Designing a minibinder for NusG

The target is the transcription termination/antitermination protein NusG from Myxococcia.

Target sequence: MQTGGSASGWIERPEPAWYAVHTRSRHERRAREELQGVGLEVFLPEIWAWSRRRDRRRKYLKALFPGYLFVRTPLLAGSRLSILQARSVVGLVGVGYRPVPVPEQQVESVRLLVEGAPDAGPHPLVGRGSRVQVVDGPLAGVVGVVVEMPRGGRKIVVEVDLLGRAVAATLGAAQVAPFLG

Starting binder: MSEDRISRIFERVFDELVPLIELLRAAGDDEELREELERRARRMFRRAIREVRRAAREEARRQ

Predicted complex (target, then binder):
């Protein structure tokens, strides 16, 4: 007998997928602990930041997206209930009460960036000193110069001008193309 | 279907976030730049959540 799914207009999804979870403000790590404690695979994207108390100069990790994390699970009545019973969880992101999966490749791309892993290798005509153009994302069109090609060949370090500052950005090698202009 | 639209919103936003996250990792100790990049990434994500919630509300009215 189905519970919650049919009555609320949602359908079980037995294939595992990533889902976005809305957490209580500033409870993202607590939510991760609660969800991992019931056996769920959880990804909380975190970045480090400086403490506002500069005289003590401390780095700390903070949630990249405040109030959100991701879980990978089959979406069954039991797993849905386990997520919603976590004290720090407000709900699942979706349509009405139907959670919508986040595409796997997109979640894994962010996870690899946050946690570090190699990408595909660089364009054959790109080397140290090459001028390149970013061809994907919000910075598409930005031109820079390759300053480093780390071992593994999946990342490149490109110096770009961002907001009036020269920044050494580590990009996926596939995100840039030779710039001949 | 609203679910397909929502998946495409997530796909677009995550693809646009990748280069910003890489710049955040590359920004080192430049706190001002890091804060600006964080604000941009968060605005993108919050906009996507608003779009998802709008789509969910529109779907509920049709049911």
């Amino acid at each position: 007998m189905q519970t919650g799914g049919s009555a609320s207009g949602w359908i079980e999804r037995p294939e595992p997928a990533w889902y976005a979870v809305h957490t209580r403000s500033r409870h993202e790590r607590r939510a991760r602990e609660e969800l991992q404690g019931v056996g769920l695979e959880v990804f909380l994207p975190e970045i480090w930041a400086w403490s506002r108390r500069r005289d003590r100069r401390r780095k700390y990790l903070k949630a990249l997206f405040p109030g959100y994390l991701f879980v990978r699970t089959p979406l069954l009545a039991g797993s849905r209930l386990s997520i919603l019973q976590a004290r720090s969880v407000v709900g699942l992101v979706g349509v009405g009460y139907r959670p919508v999966p986040v595409p796997e490749q997109q979640v894994e791309s962010v996870r690899l960036l946050v946690e570090g892993a190699p990408d595909a290798g660089p364009h054959p005509l790109v080397g140290r000193g090459s001028r390149v153009q970013v061809v994907d994302g919000p910075l598409a069109g930005v031109v820079g110069v390759v300053v480093e090609m780390p071992r593994g060949g999946r990342k490149i370090v490109v110096e770009v001008d961002l907001l009036g500052r020269a920044v050494a950005a580590t990009l996926g090698a596939a995100q840039v193309a030779p710039f001949l202009g | 279907m609203s679910e397909d639209r929502i998946s495409r919103i997530f796909e677009r936003v995550f693809d646009e976030l990748v280069p910003l996250i890489e710049l955040l990792r590359a920004a080192g100790d430049d706190e001002e730049l890091r804060e600006e990049l964080e604000r941009r990434a968060r605005r993108m994500f919050r906009r996507a959540i608003r779009e998802v919630r709008r789509a969910a509300r529109e779907e509920a009215r049709r049911q």

Every structure and binding effect described here is computed, with nothing measured in the lab.

With P19H+D29M introduced, the binder's predicted affinity falls. Pro19, in its first helix, rests against the target's Pro138, while histidine finds no steady partner. In the binder's loop, Met29 leans on the target's Trp50 as aspartate did. The pose also shifts, and the binder's Asp30 loses its salt bridge to Arg165. Either change could be responsible, and the starting design remains the running best.

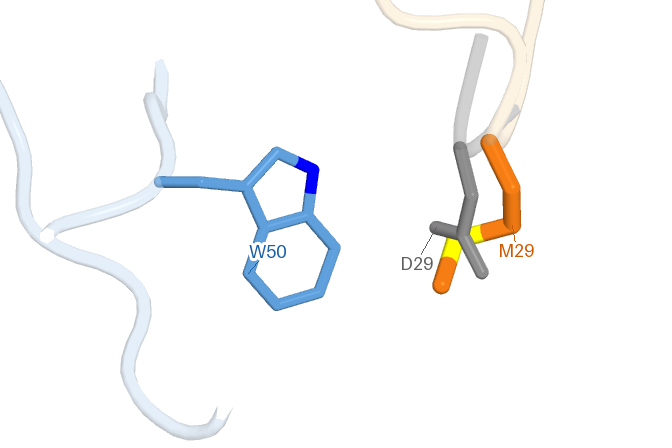
D29M beside the target's Trp50, with the old binder overlaid on the new pose, the old side chain gray, the new one orange and target residues blue. These views use one predicted model apiece and draw its polar contacts as dashes; the text follows the consensus of the predictions, so the two can differ.

F14M is predicted to be highly detrimental to binding. The binder's Phe14 nestles among the target's Phe70, Val102, Gln106, Val107 and Val110, and with methionine the complex cannot be modelled with confidence. Methionine is hydrophobic too, so this pocket probably needs the breadth and rigidity of a ring.

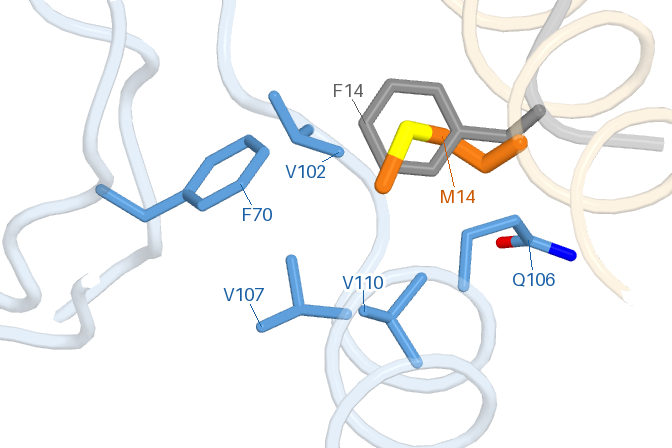
F14M with the target's Phe70, Val102, Gln106, Val107 and Val110.

Carrying V18I, the binder forms a modelled interaction that roughly matches that of the running best. Val18 lies against Leu113 on a target helix, while isoleucine meets Gln106 and Ser109 on the same helix. The extra carbon seems to trade one set of neighbours for another, and valine stays.

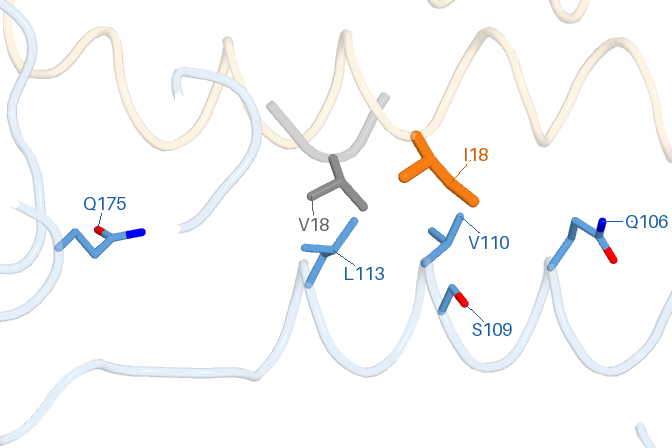
V18I with the target's Gln106, Ser109, Val110 and Leu113.

The E3R+E22F variant is expected to bind far less tightly than the running best, and it has no reliable pose. The binder's Glu3 had formed salt bridges with the target's Arg13 and Arg98. Its Glu22 had paired with Lys155, hydrogen-bonded to the Leu171 backbone and touched Leu113 and Thr170. Charge repulsion at position 3 and lost polar bonds at 22 are both plausible causes, and this candidate cannot separate them.

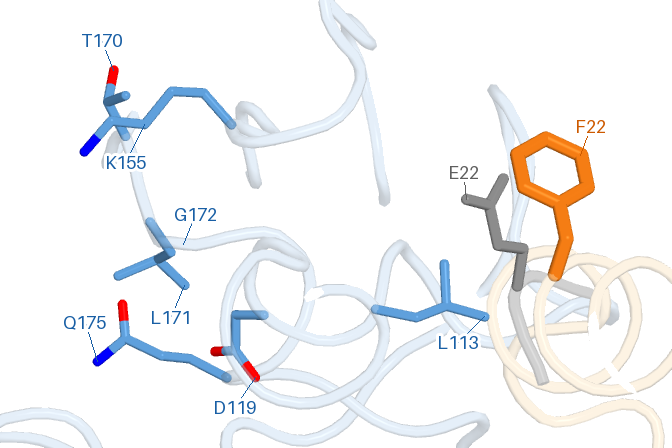
E22F with the target's Leu113, Lys155, Thr170 and Leu171.

When it comes to E11A, predicted binding stays about where it was. The binder's Glu11 lies against the target's Gln106, whereas alanine only grazes that residue and Pro103. The contact apparently contributes little, and the change is not kept.

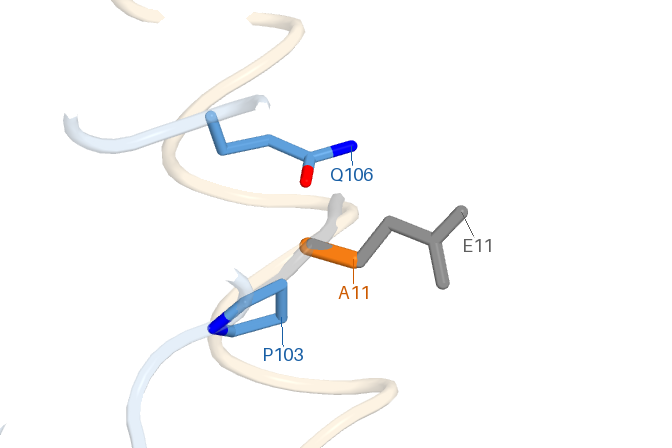
E11A with the target's Pro103 and Gln106, the old binder overlaid on the new pose.

From what the model says, R53E enhances binding. Arg53, in the binder's second helix, hydrogen-bonds to the target's Tyr68, while glutamate merely brushes Val93 and Gly94. The pose shifts, bringing the binder's Phe10 onto Pro103 and breaking the Asp30 salt bridge. Both also happened with P19H+D29M, so the contacts don't explain the gain. This candidate becomes the running best.

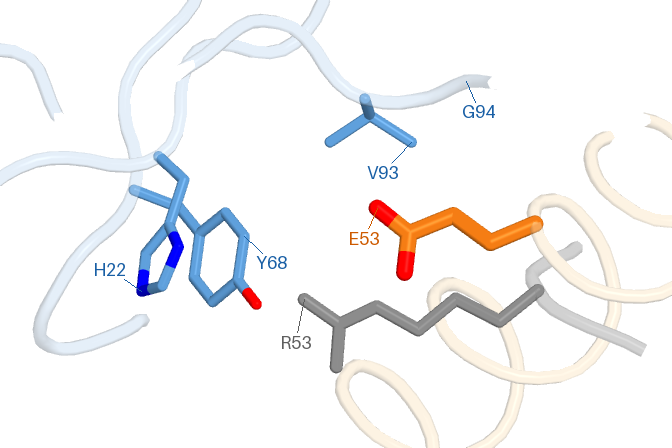
R53E with the target's Tyr68, Val93 and Gly94.

With R42E in place, computed affinity holds roughly steady. The binder's Arg42 hydrogen-bonds to the backbone of the target's Ala63 and Leu64, but sits near the like-charged Lys62. Glutamate gives up both the bonds and the repulsion while still touching Pro66, and the binder's Arg46 picks up a bond to the Pro66 backbone. These effects may cancel, and Arg42 stays.

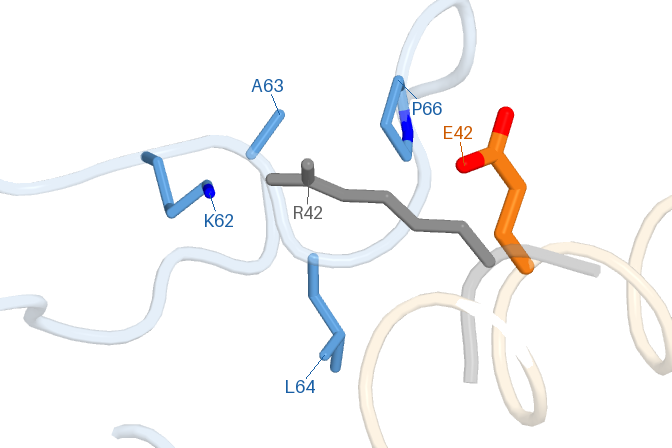
R42E with the target's Lys62, Ala63, Leu64 and Pro66.

For predicted binding, V52D is severely detrimental. Val52, in the binder's second helix, sits against Val100 in a target loop, and the aspartate version finds no convincing placement. Pressing a charge against a hydrophobic surface costs it its surrounding water, which is the likely problem.

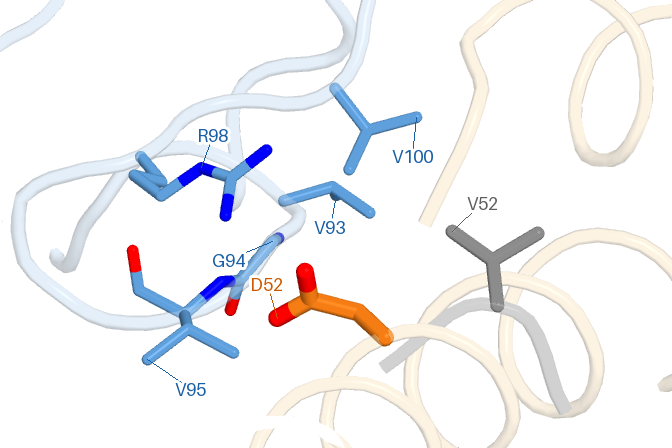
V52D laid onto the earlier design's pose, with the target's Val93, Gly94, Val95, Arg98 and Val100.

Carrying R25I+E53N, the binder forms a predicted interaction stronger than that of the running best. Ile25 keeps arginine's contact with the target's Leu113 and adds Ala117, both natural partners for a nonpolar side chain. Asn53 hydrogen-bonds to the backbone of the target's Gly94, which glutamate only skimmed. The binder's Asp29 also gains a hydrogen bond to Trp50. The credit can't be divided between the two changes, and both carry forward.

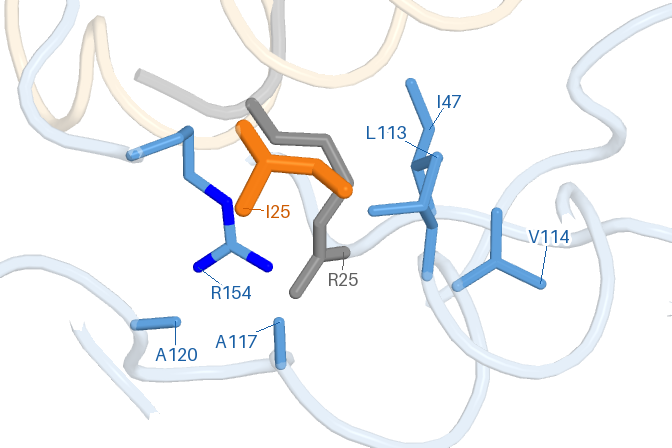
R25I with the target's Ile47, Leu113, Val114 and Ala117.

The F45H variant is expected to bind much less tightly than the running best. Phe45, in the binder's second helix, meets an aromatic cluster formed by the target's Phe65, Tyr68 and Phe70. With histidine, the binder's placement becomes uncertain. Its smaller, more polar ring is probably a poor substitute in such oily surroundings.

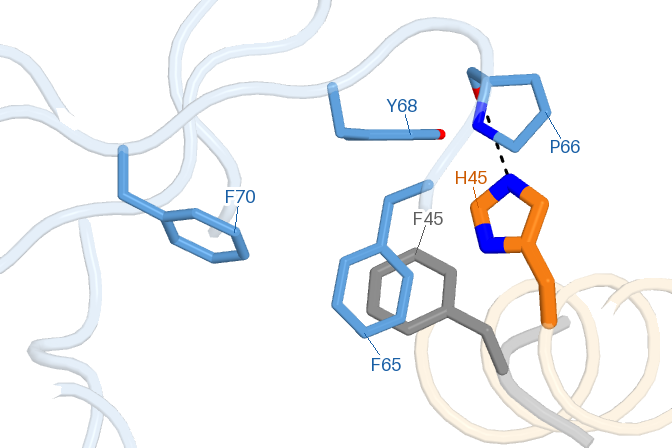
F45H with the target's Phe65, Pro66, Tyr68 and Phe70.

As for E3F, modelled binding gets better. Glu3, near the start of the binder, has a salt bridge to the target's Arg13. Phenylalanine gives that up and settles against Val95, Arg98 and Val100. Covering the valines and the arginine's long side chain seems to be worth more than the charge pair. Phe3 joins the running best.

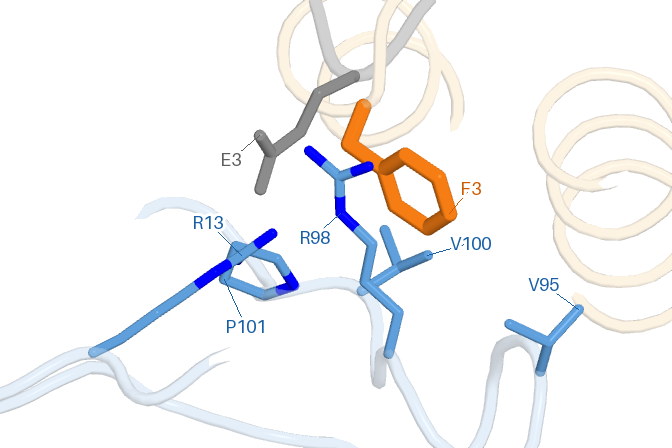
E3F with the target's Arg13, Val95, Arg98 and Val100.

According to the model, V18S sharply diminishes binding. Where valine sits firmly on the target's Leu113, serine hardly reaches it or Ser109, and the binder's nearby Ile21 loses touch with Val110. Since isoleucine was tolerated here, the position appears to need some nonpolar bulk.

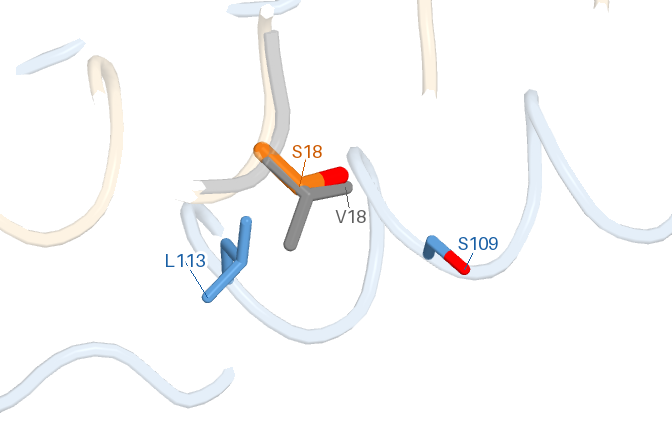
V18S with the target's Ser109 and Leu113.

With R34V introduced, predicted affinity is essentially unchanged. The binder's Arg34 hydrogen-bonds to the backbone of the target's Trp48, while valine makes no lasting contact. Elsewhere, the binder's Glu22 and Leu23 reach Pro138 and Leu139, and its Asp30 pairs with Arg165 again. These gains may offset the loss, or the bond may matter little. The change is left behind.

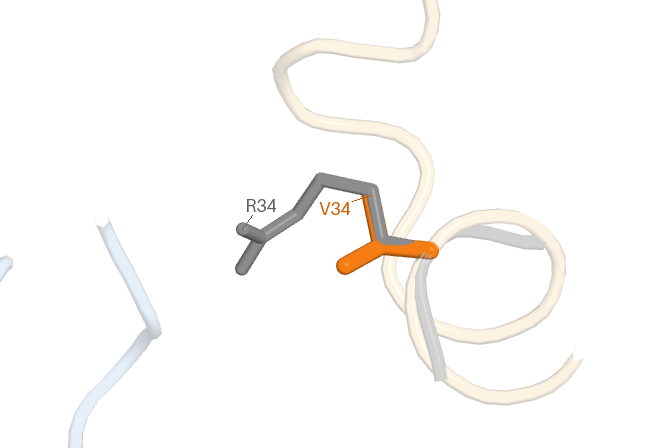
R34V, with the old binder overlaid on the new pose and no target residue close enough to draw.

I21F is strongly detrimental to computed binding. The binder's Ile21 fits between the target's Leu64, Val110 and Leu113. Phenylalanine swaps Val110 for Phe65, and the whole pose moves: the binder's Phe3 leaves Arg98 and its Phe10 leaves Val93, both ending up against Pro101. The ring is probably too bulky for this slot, disturbing contacts far along the helix.

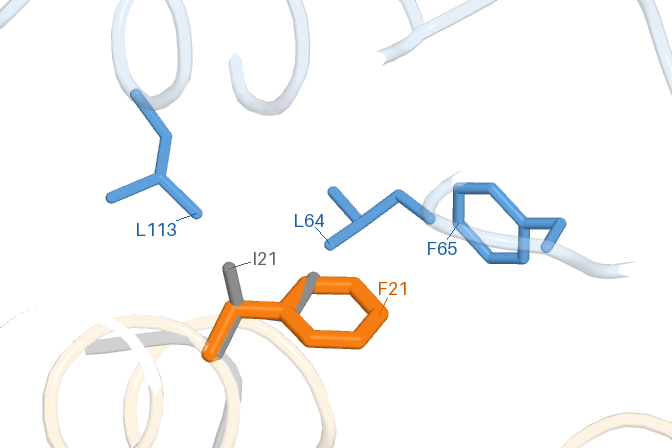
I21F with the target's Leu64, Phe65 and Leu113, the old binder overlaid on the new pose.

Carrying V18W+R42M, the binder forms a far weaker predicted interaction than the running best, with no trustworthy pose. The changes replace the valine on the target's Leu113 and the arginine that touches Pro66 and bonds to the Leu64 backbone. Position 42 accepted glutamate earlier, so crowding by tryptophan is the likelier cause, though neither change is tested alone.

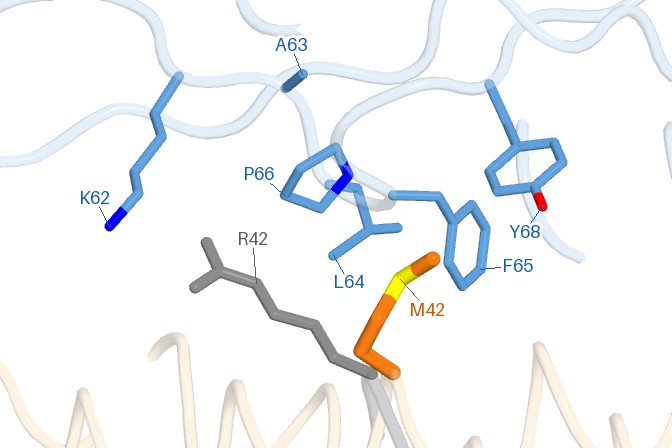
R42M with the target's Lys62, Ala63, Leu64 and Pro66.

Taken alone, the D15Q variant is expected to bind about as tightly as the running best. The binder's Asp15 hydrogen-bonds to the target's Gln106, which the new glutamine only just reaches. As with E11A, loosening a polar residue's hold on Gln106 seems to cost little. Aspartate stays.

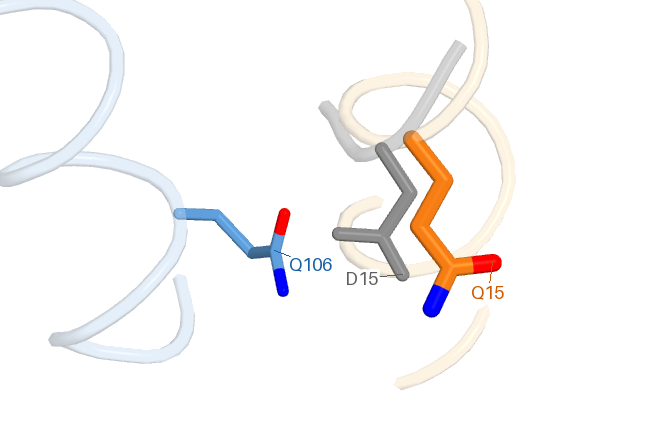
D15Q with the target's Gln106.

When it comes to A60I, computed binding hardly moves. Near the end of the binder's second helix, alanine touches the target's Tyr97, while isoleucine lies against Val95 and Arg98 instead. A larger side chain apparently just exchanges partners here, and it is not adopted.

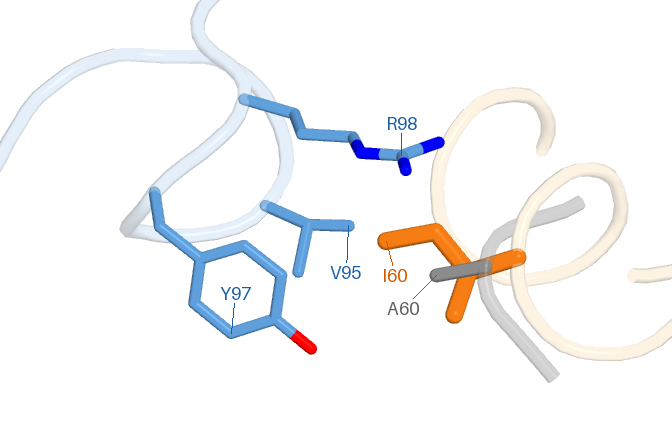
A60I with the target's Val95, Tyr97 and Arg98.

From what the model says, A41I enhances binding. Ala41, in the binder's second helix, falls almost short of the target's Phe65, and isoleucine makes proper contact with the ring. Filling that gap with a hydrophobic side chain seems to outweigh the loss of the hydrogen bond from the binder's Arg42 to the Leu64 backbone. The change is kept.

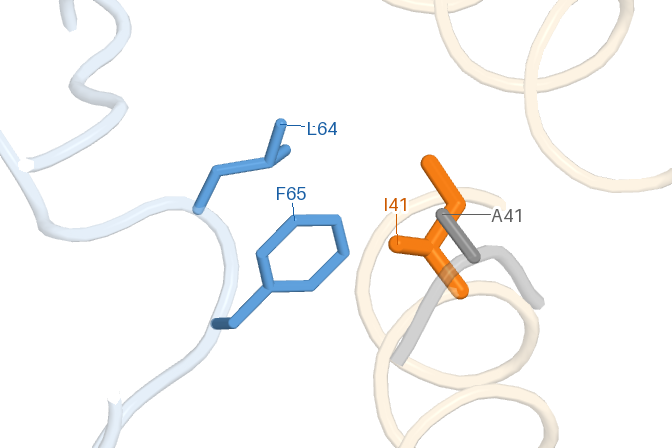
A41I with the target's Leu64 and Phe65.

That candidate is the best overall, differing from the start by E3F+R25I+A41I+R53N. It is predicted to bind far better than the starting design, and its interface is modelled with confidence.

Final binder: MSFDRISRIFERVFDELVPLIELLIAAGDDEELREELERRIRRMFRRAIREVNRAAREEARRQ

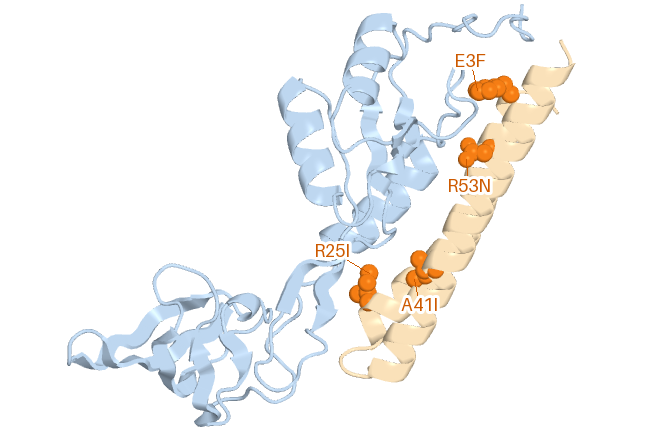
The whole final complex, with the target pale blue, the binder pale orange and the side chains that differ from the start as orange spheres.

The predictions favor a binder that covers NusG's hydrophobic surface with closely fitted side chains from both helices. They favor phenylalanine at binder position 14, in the pocket around the target's Phe70, Val102 and Val110, and at 45, against Phe65, Tyr68 and Phe70. Branched aliphatic residues suit the neighbouring sites: valine or isoleucine at 18, isoleucine at 21 beside the target's Leu113, and valine at 52 on its Val100.

Extending that coverage also does well in the models, with phenylalanine at 3 against the target's Arg98 and Val100, and isoleucine at 41 against Phe65. Isoleucine at 25 and asparagine at 53, which bonds to the target's Gly94 backbone, are favored as a pair. Position 53 does better without its original arginine, while 11, 15, 34, 42 and 60 each tolerate the single substitution tried.

The predictions argue against polar or charged side chains at 18, 45 and 52, a flexible chain in place of the ring at 14, and a large ring at 21 or, less certainly, at 18. Extra bulk appears to help where there is a gap to fill and to hurt where the fit is already snug.